# Substitutions in a minibinder against a SUKH superfamily protein

The target is a SUKH superfamily protein from *Chitinophaga dinghuensis*.

Target sequence: MKPDFNNTPFRSLQMYQRRMSETEGLSESEIIALEQEYDVKFPLVYRQFLALLGKKDGGLFHGYCMTYPAVRRNGEGALQLLKLPDGSLHPVSQELKPGYFFFAQWQGYNYWFFDCDAPEDDPLIYVLTDDNRIDPLDQTLSESITNFVG

Starting binder sequence: MIRVSASPGVPEDAVAAEDLERLETNPEKAVQRIERAIRTALRELGVEEGIMVVEYEQRGRRRRATFVYRDGEVESKVRRLDD

A model of the two together, with the target as the first chain:
């Protein structure tokens, strides 16, 4: 069964239905359990993404780590990226807030995140890179996910 | 400086110059497009296995993208060169 993207912020993904492989979303109870585990409340658009594609993304985002369980390690990977040879964290780590959620990574050196504490249902996206910089992407979460399609 | 090398039977011009240049600014999209180009070209040529290596600079760091074609599919790895 292929997901229906109509009436969601991901409606542009509808045009990829014929080329998608298997997809699977998270249930509401699984999403709530993740929120409890991370001590956050996910923005609405991220909950919608998880419900549609959170376990299996149909091959749409080849190269990106955006599905569970692998996504669970993105935050840990981001901190590992910031570790200095002496075991301390690069000072940019002080800009990381508890509400930041690393929803995607690529090749272990690009990590994308949003702030769960932001008021928007469709928050802006930031990227942490292996040059110890956090940069705005100037895109909303739905725009970023749509733009990741390969 | 973008440098491309490929195993015998893999045409270096299978990948558009603009996709190679995109590695410097949007490597995630560039890699996806390069994988697709390699897969298409090698499937059409009937090549069974092949490797293409691209070295490029992104945000002041040298990087190496290795594309391995096998059994009609392409896999890629990108790593930082610390020099």
């Amino acid at each position: 069964m292929k997901p229906d993207f109509n009436n969601t912020p991901f409606r542009s993904l509808q045009m990829y239905q014929r080329r998608m492989s298997e997809t699977e979303g998270l249930s509401e109870s699984e999403i709530i359990a993740l929120e409890q585990e991370y001590d956050v409340k996910f923005p609405l658009v991220y909950r919608q993404f998880l419900a549609l594609l959170g376990k299996k993304d149909g091959g749409l985002f080849h190269g990106y780590c955006m599905t569970y369980p692998a996504v669970r390690r993105n935050g840990e990977g981001a901190l590992q990226l910031l570790k200095l040879p002496d075991g301390s964290l690069h000072p940019v780590s002080q800009e990381l807030k508890p509400g930041y959620f690393f929803f995607a990574q690529w090749q272990g050196y690009n990590y994308w995140f949003f702030d769960c504490d932001a008021p928007e249902d469709d928050p802006l996206i930031y990227v942490l890179t292996d040059d110890n910089r956090i940069d705005p992407l100037d895109q909303t979460l739905s725009e970023s996910i749509t733009n990741f399609v390969g | 400086m973008i440098r491309v090398s490929a195993s015998p039977g893999v045409p270096e011009d299978a990948v558009a110059a603009e996709d190679l240049e995109r590695l410097e600014t949007n490597p995630e999209k560039a890699v996806q497009r390069i994988e697709r180009a390699i897969r298409t070209a090698l499937r059409e040529l009937g090549v069974e296995e092949g490797i293409m290596v691209v070295e490029y600079e992104q945000r002041g760091r040298r990087r190496r993208a290795t594309f391995v074609y096998r059994d009609g599919e392409v896999e890629s790895k990108v790593r930082r060169l610390d020099d």

Nothing here is measured: all structures and effects on binding are a model's predictions.

## V53→E and S76→T

What do V53→E and S76→T do to binding? They strengthen predicted binding, and this mutant becomes the running best.

On binder strand 4, S76 only grazes target Q107, whereas T76 makes a backbone hydrogen bond to it, perhaps because threonine favors strand geometry. Binder position 53 has no lasting target contact, but the two effects cannot be separated.

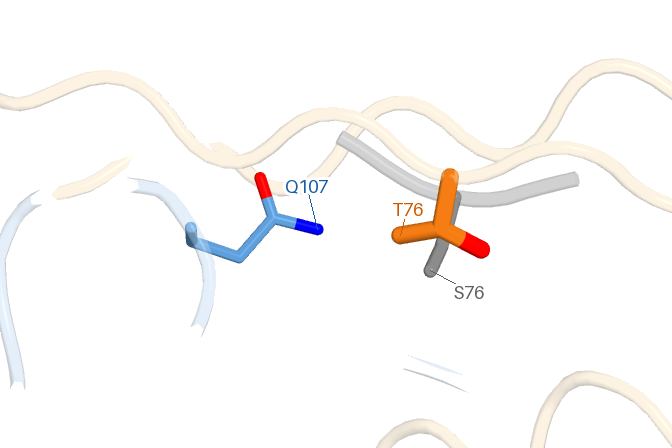
S76→T beside target Q107, with the old side chain gray, the new one orange and target residues blue. Dashes in these pictures mark polar contacts in a single prediction; only those that persist from model to model count as bonds in the text.

## E28→L and K29→R

Does the E28→L, K29→R mutant retain less affinity than the running best? Yes, it is predicted to retain far less, and is dropped.

On binder helix 2, E28 rests against target Y64, W106 and W112 and hydrogen-bonds to target N110, while binder K29 bonds to the target backbone at N147 and V149. The mutant has no reliable bound structure. Leucine cannot form that side-chain bond, though either substitution could be responsible.

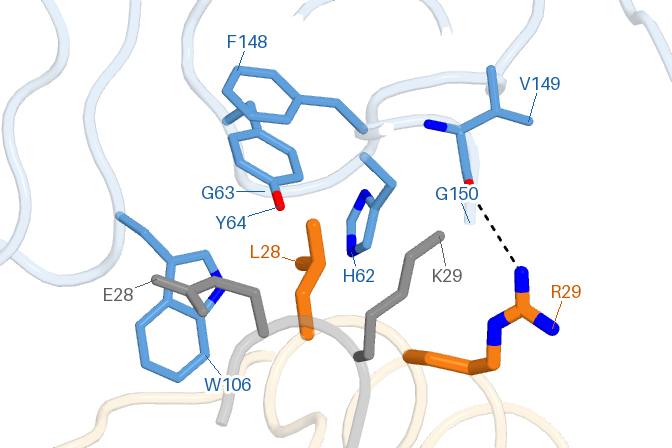
E28→L and K29→R near target Y64, W106 and V149.

## E35→L and R63→I

Do E35→L and R63→I improve, impair or maintain binding? They are expected to impair it severely, and neither is kept.

Binder E35, on helix 2, hydrogen-bonds to target H62. Binder R63, on strand 3, lies against target Y109 and forms a salt bridge with target D130. Hydrophobic replacements can make neither polar link, which may explain why the mutant cannot be placed with confidence.

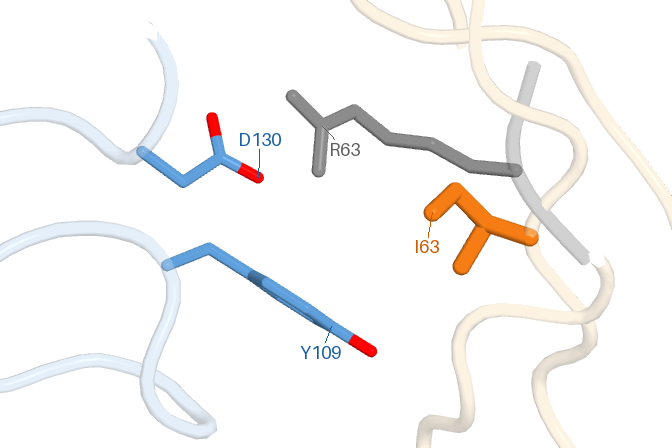
R63→I near target Y109 and D130.

## Q32→M and R61→E

Could Q32→M and R61→E boost affinity? No, predicted binding falls sharply, so the running best stands.

Binder Q32, on helix 2, hydrogen-bonds to the target backbone at H62 and F148; methionine merely rests against target Y64 and G150. On binder strand 3, R61→E gives up faint contact with target D130 and D131 and puts negative charge near them. Both changes plausibly hurt.

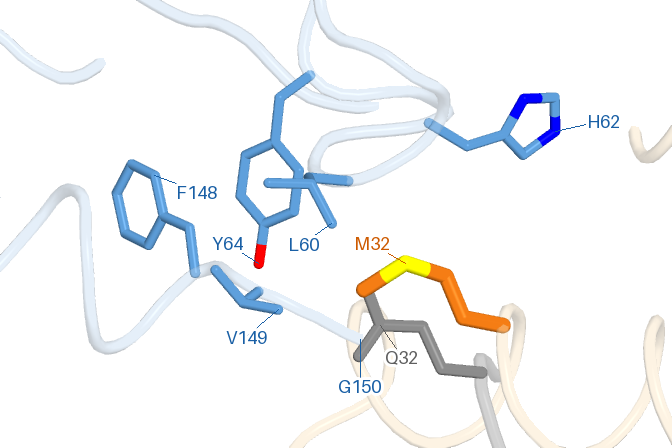
Q32→M near target H62, Y64, F148 and G150.

## E35→A and R59→S

Are E35→A and R59→S bad news for binding? Yes, modelled binding suffers, and both are discarded.

Binder A35 still touches target H62, but without a hydrogen bond. In the binder loop, S59 loses arginine's hydrogen bond to target T129 and salt bridges to target D131 and D135, probably the greater loss.

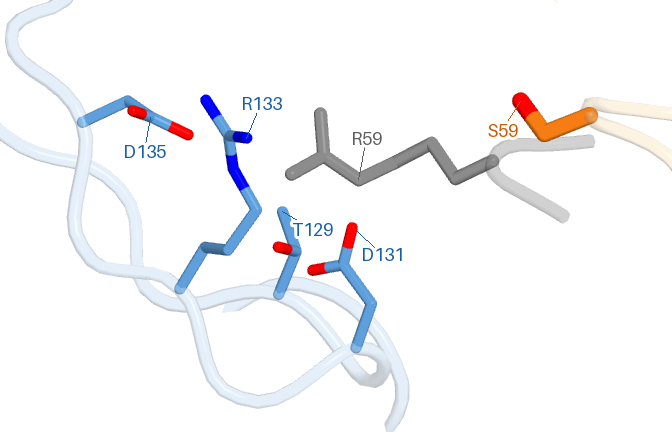
R59→S near target T129, D131 and D135.

## E12→L and R63→K

Would E12→L and R63→K make binding worse or better? Better, by prediction, and both join the running best.

Binder K63 keeps the salt bridge to target D130 but no longer lies against target Y109. Binder R80, on strand 4, now packs against that tyrosine and makes a backbone hydrogen bond to it, so the slimmer lysine may be making room. Binder loop position 12 stays off the interface, and its share is unknown.

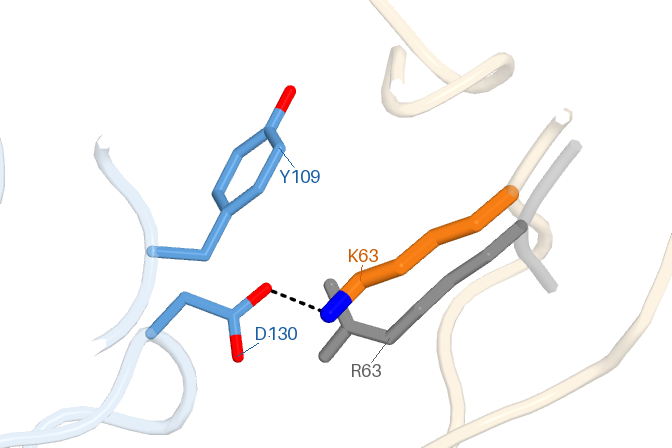
R63→K near target Y109 and D130.

## Q32→R and R59→Q

What do Q32→R and R59→Q do to binding? They greatly weaken computed binding and are left behind.

Binder R32 hydrogen-bonds to the target backbone at L60 and H62 rather than F148, suggesting that backbone bonds are not interchangeable here. However, the binder's neutral Q59 also loses the salt bridge to target D131, so the blame may be shared.

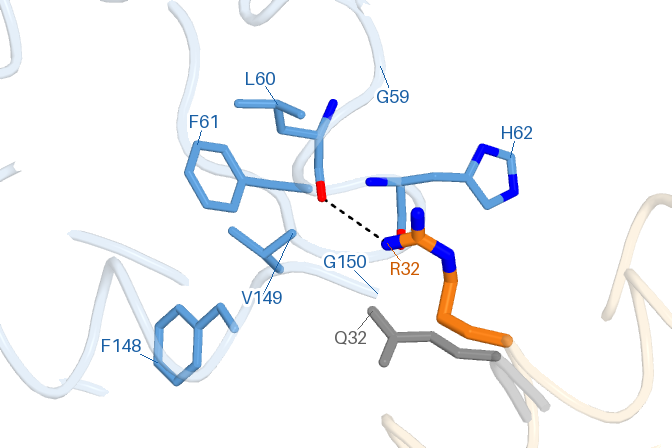
Q32→R near target L60, H62, F148 and G150.

## E35→S and R59→Y

Does the E35→S, R59→Y mutant hold less affinity than the running best? Yes, much less in the model, and it is set aside.

Binder S35 makes no stable contact, while binder Y59 trades the salt bridge for contacts with target W112, V127 and L137. The whole binder shifts, pulling its P27, K29 and Q32 from their respective contacts with target W106, V149 and F148. The new contacts apparently cannot compensate.

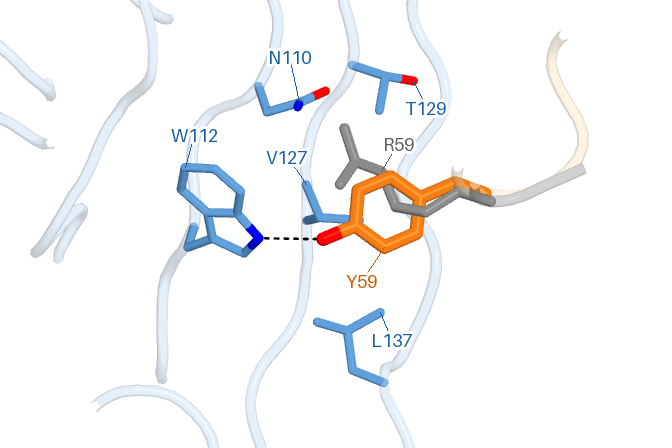
R59→Y near target W112, V127 and L137, with the old binder laid onto the new pose.

## I51→T and Q58→N

Are I51→T and Q58→N likely to improve, impair or maintain binding? They are predicted to improve it, and both enter the running best.

Both lie on binder strand 2, with no sustained target contact before or after, and binder R59 loses its salt bridge to target D131. The contacts do not explain this gain.

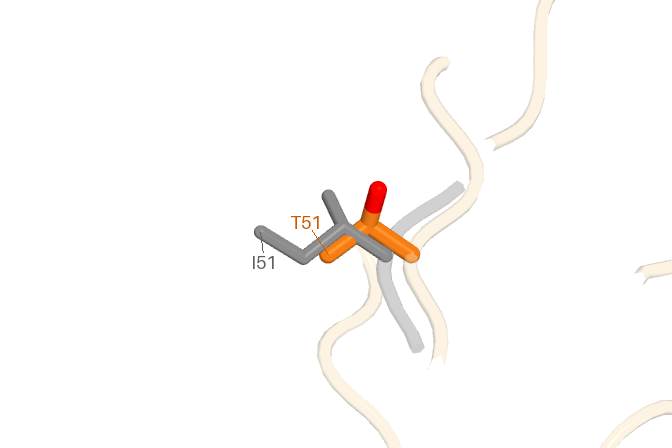
I51→T, with no target residue close enough to draw.

## R59→K and R79→K

Could R59→K and R79→K tighten binding? No, expected binding stays about level, and the running best is unchanged.

In the running best, binder R59 hydrogen-bonds to target N110 and pairs with target D130. Lysine loses both links but still lies against target T129 and D131, so a long, positive side chain may suffice. Binder position 79, on strand 4, only brushes target Y109 either way.

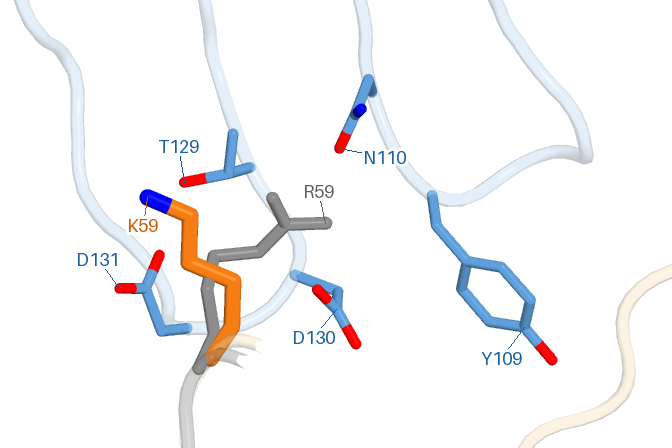
R59→K near target N110, T129, D130 and D131.

## R79→S and R80→L

Do R79→S and R80→L spell trouble for binding? Yes, predicted binding suffers badly, and neither is retained.

No dependable complex emerges. Binder R79 has little contact to lose, but binder R80 both holds target Y109 and forms a salt bridge with target D130. Leucine cannot supply that charge, making it the likelier cause.

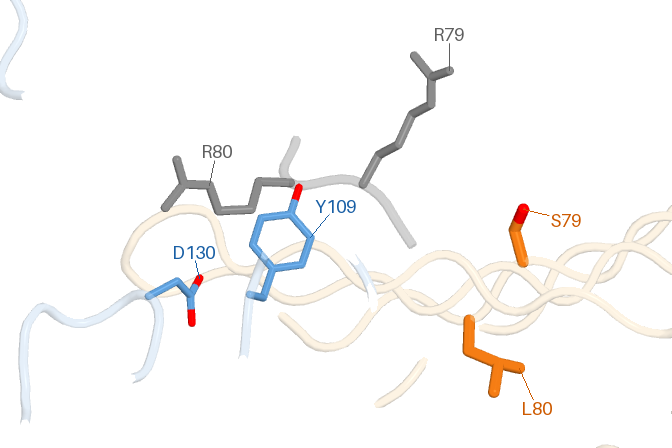
R79→S and R80→L near target Y109 and D130, with the mutant laid onto the earlier pose.

## R59→A and R61→S

Would R59→A and R61→S leave the binder worse or better at binding? Far worse, as modelled, so both are dropped.

Binder A59 keeps only a packing contact with target D131, and binder position 61 still just skims target D130. Removing two positive charges beside this acidic target loop probably reduces attraction.

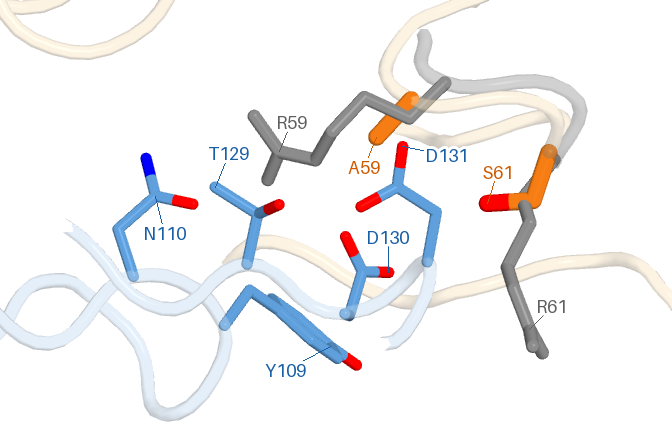
R59→A and R61→S near target N110, D130 and D131.

## E28→R and R59→K

What happens to binding with E28→R and R59→K? It is predicted to weaken greatly, and the running best stays.

Binder R28 still meets the target's aromatic rings but hydrogen-bonds to target Y64 instead of N110, and binder Q32 loses its bond to target H62. Because R59→K is tolerated alongside R79→K, the bulkier, oppositely charged R28 is the main suspect.

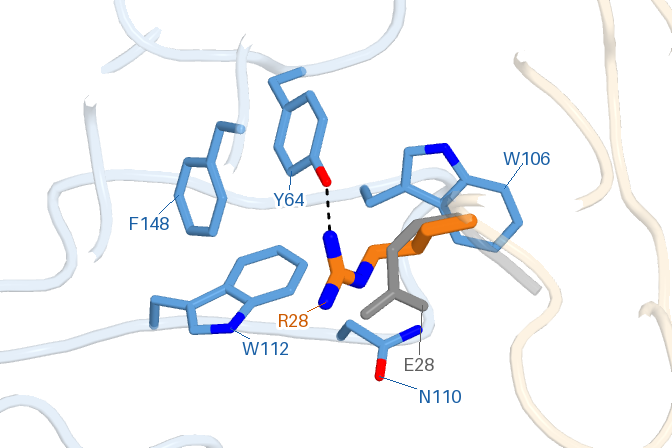
E28→R near target Y64, W106, N110 and W112.

## R79→I and R80→M

Does the R79→I, R80→M mutant keep less affinity than the running best? Yes, its computed affinity is far lower, and it is discarded.

Its position on the target is uncertain. Methionine is long and flexible like the binder's R80 but cannot pair with target D130, again suggesting that hydrophobic bulk is not enough here.

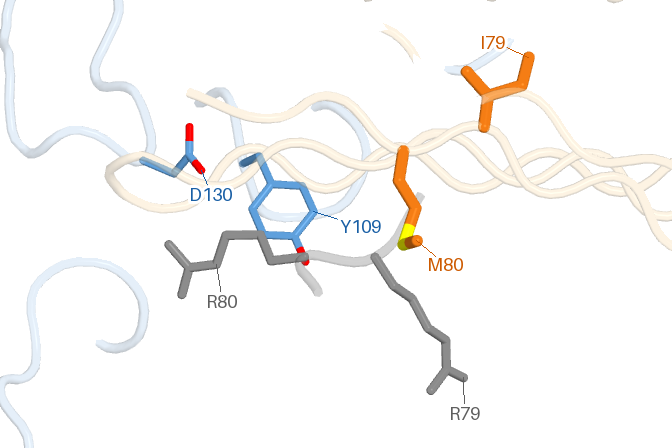
R79→I and R80→M near target Y109 and D130, with the mutant laid onto the earlier pose.

## E28→Q and Y56→F

Should E28→Q and Y56→F improve, impair or maintain binding? They are expected to roughly maintain it, and are not carried forward.

Binder Q28 preserves both the aromatic packing and the hydrogen bond to target N110, implying that shape and hydrogen bonding matter more here than negative charge. On binder strand 2, Y56→F loses only a glancing touch of target W106.

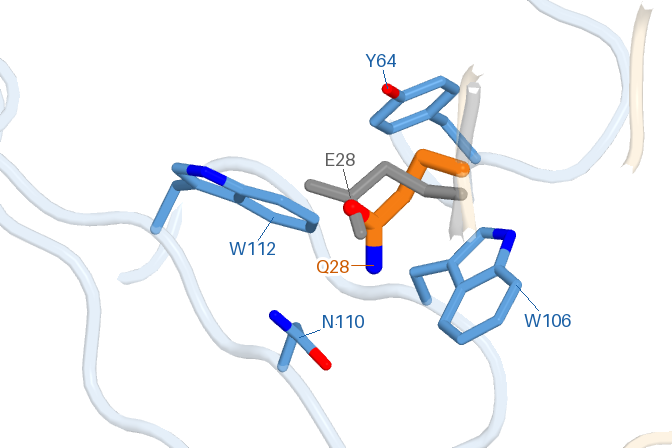
E28→Q near target Y64, W106, N110 and W112.

## Q32→M and K63→N

Could Q32→M and K63→N raise affinity? No, modelled binding drops steeply, and neither is kept.

No convincing binding mode is found. The side chain of binder M32 cannot repeat glutamine's bonds to the target backbone, and binder N63 lacks the charge to pair with target D130; either loss could matter.

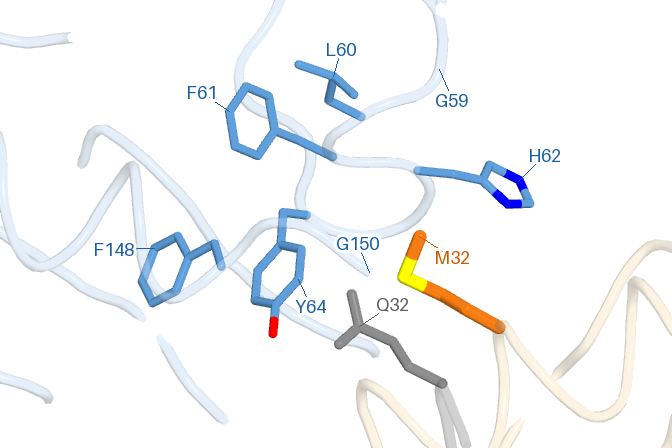
Q32→M near target H62, Y64, F148 and G150.

## E28→M and R80→F

Are E28→M and R80→F bad news for affinity? Yes, it is predicted to suffer heavily, so the running best remains.

The mutant cannot be reliably positioned. Binder M28 and F80 might suit the target's aromatic rings, but presumably forfeit the polar links to target N110 and D130.

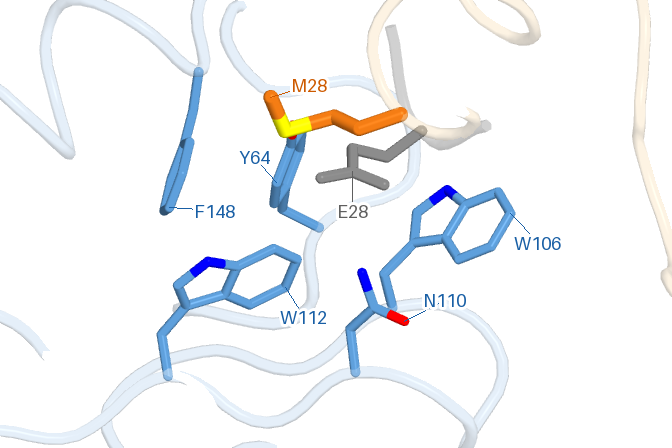
E28→M near target Y64, W106, N110 and W112, with the mutant laid onto the earlier pose.

## R59→M and V78→A

Would binding be worse or better with R59→M and V78→A? Much worse, by prediction, and both are rejected.

Binder V78, on strand 4, nestles against target W106, Q107 and Y109 and makes a backbone hydrogen bond to Q107. Alanine would fill less of that space, while binder M59 has length without charge. With no trustworthy mutant complex, both explanations remain inferences.

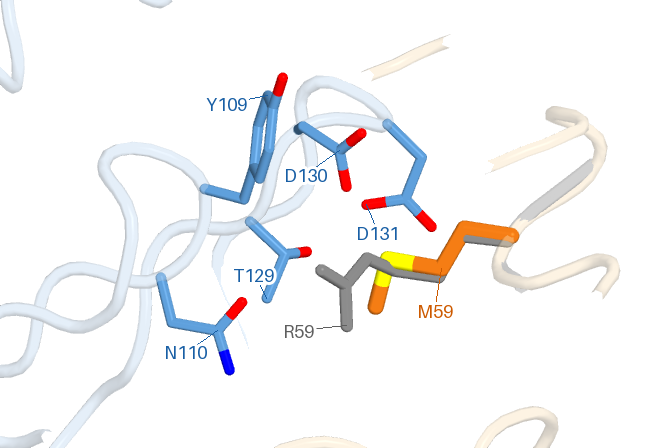
R59→M near target N110, D130 and D131, with the mutant laid onto the earlier pose.

## The overall best design

The best design carries E12→L, I51→T, V53→E, Q58→N, R63→K and S76→T. It is predicted to bind far better than the start, with a confidently modelled interface.

Final sequence: MIRVSASPGVPLDAVAAEDLERLETNPEKAVQRIERAIRTALRELGVEEGTMEVEYENRGRRKRATFVYRDGEVETKVRRLDD

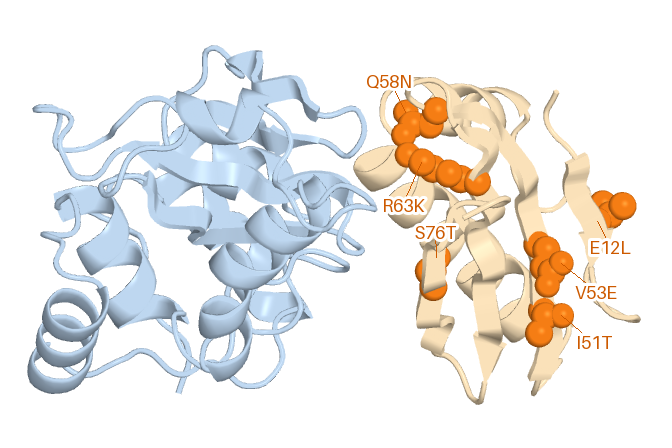
The whole final complex, with the target pale blue, the binder pale orange and side chains that differ from the start as orange spheres.

## What this target wants from a binder

On binder helix 2, the predictions favor glutamate or glutamine at 28, lying against target Y64, W106 and W112 while bonding to target N110. They also favor keeping binder K29 and Q32, which bond to the target backbone. Binder P27 and V31 cover target W106, though alternatives are untested.

On binder strand 4, they favor T76, V78 and R80, which make backbone hydrogen bonds to target Q107 and Y109, with the valine and arginine adding packing. Facing target D130 and D131, they favor long, positive binder side chains: arginine or lysine at 59, lysine at 63 and arginine at 80.

The predictions disfavor hydrophobic replacements for these polar contacts, arginine at binder 28 or 32, loss of positive charge near the target's acidic loop, and possibly a smaller residue at binder 78. Since every mutant pairs two substitutions, each single-position preference remains an inference.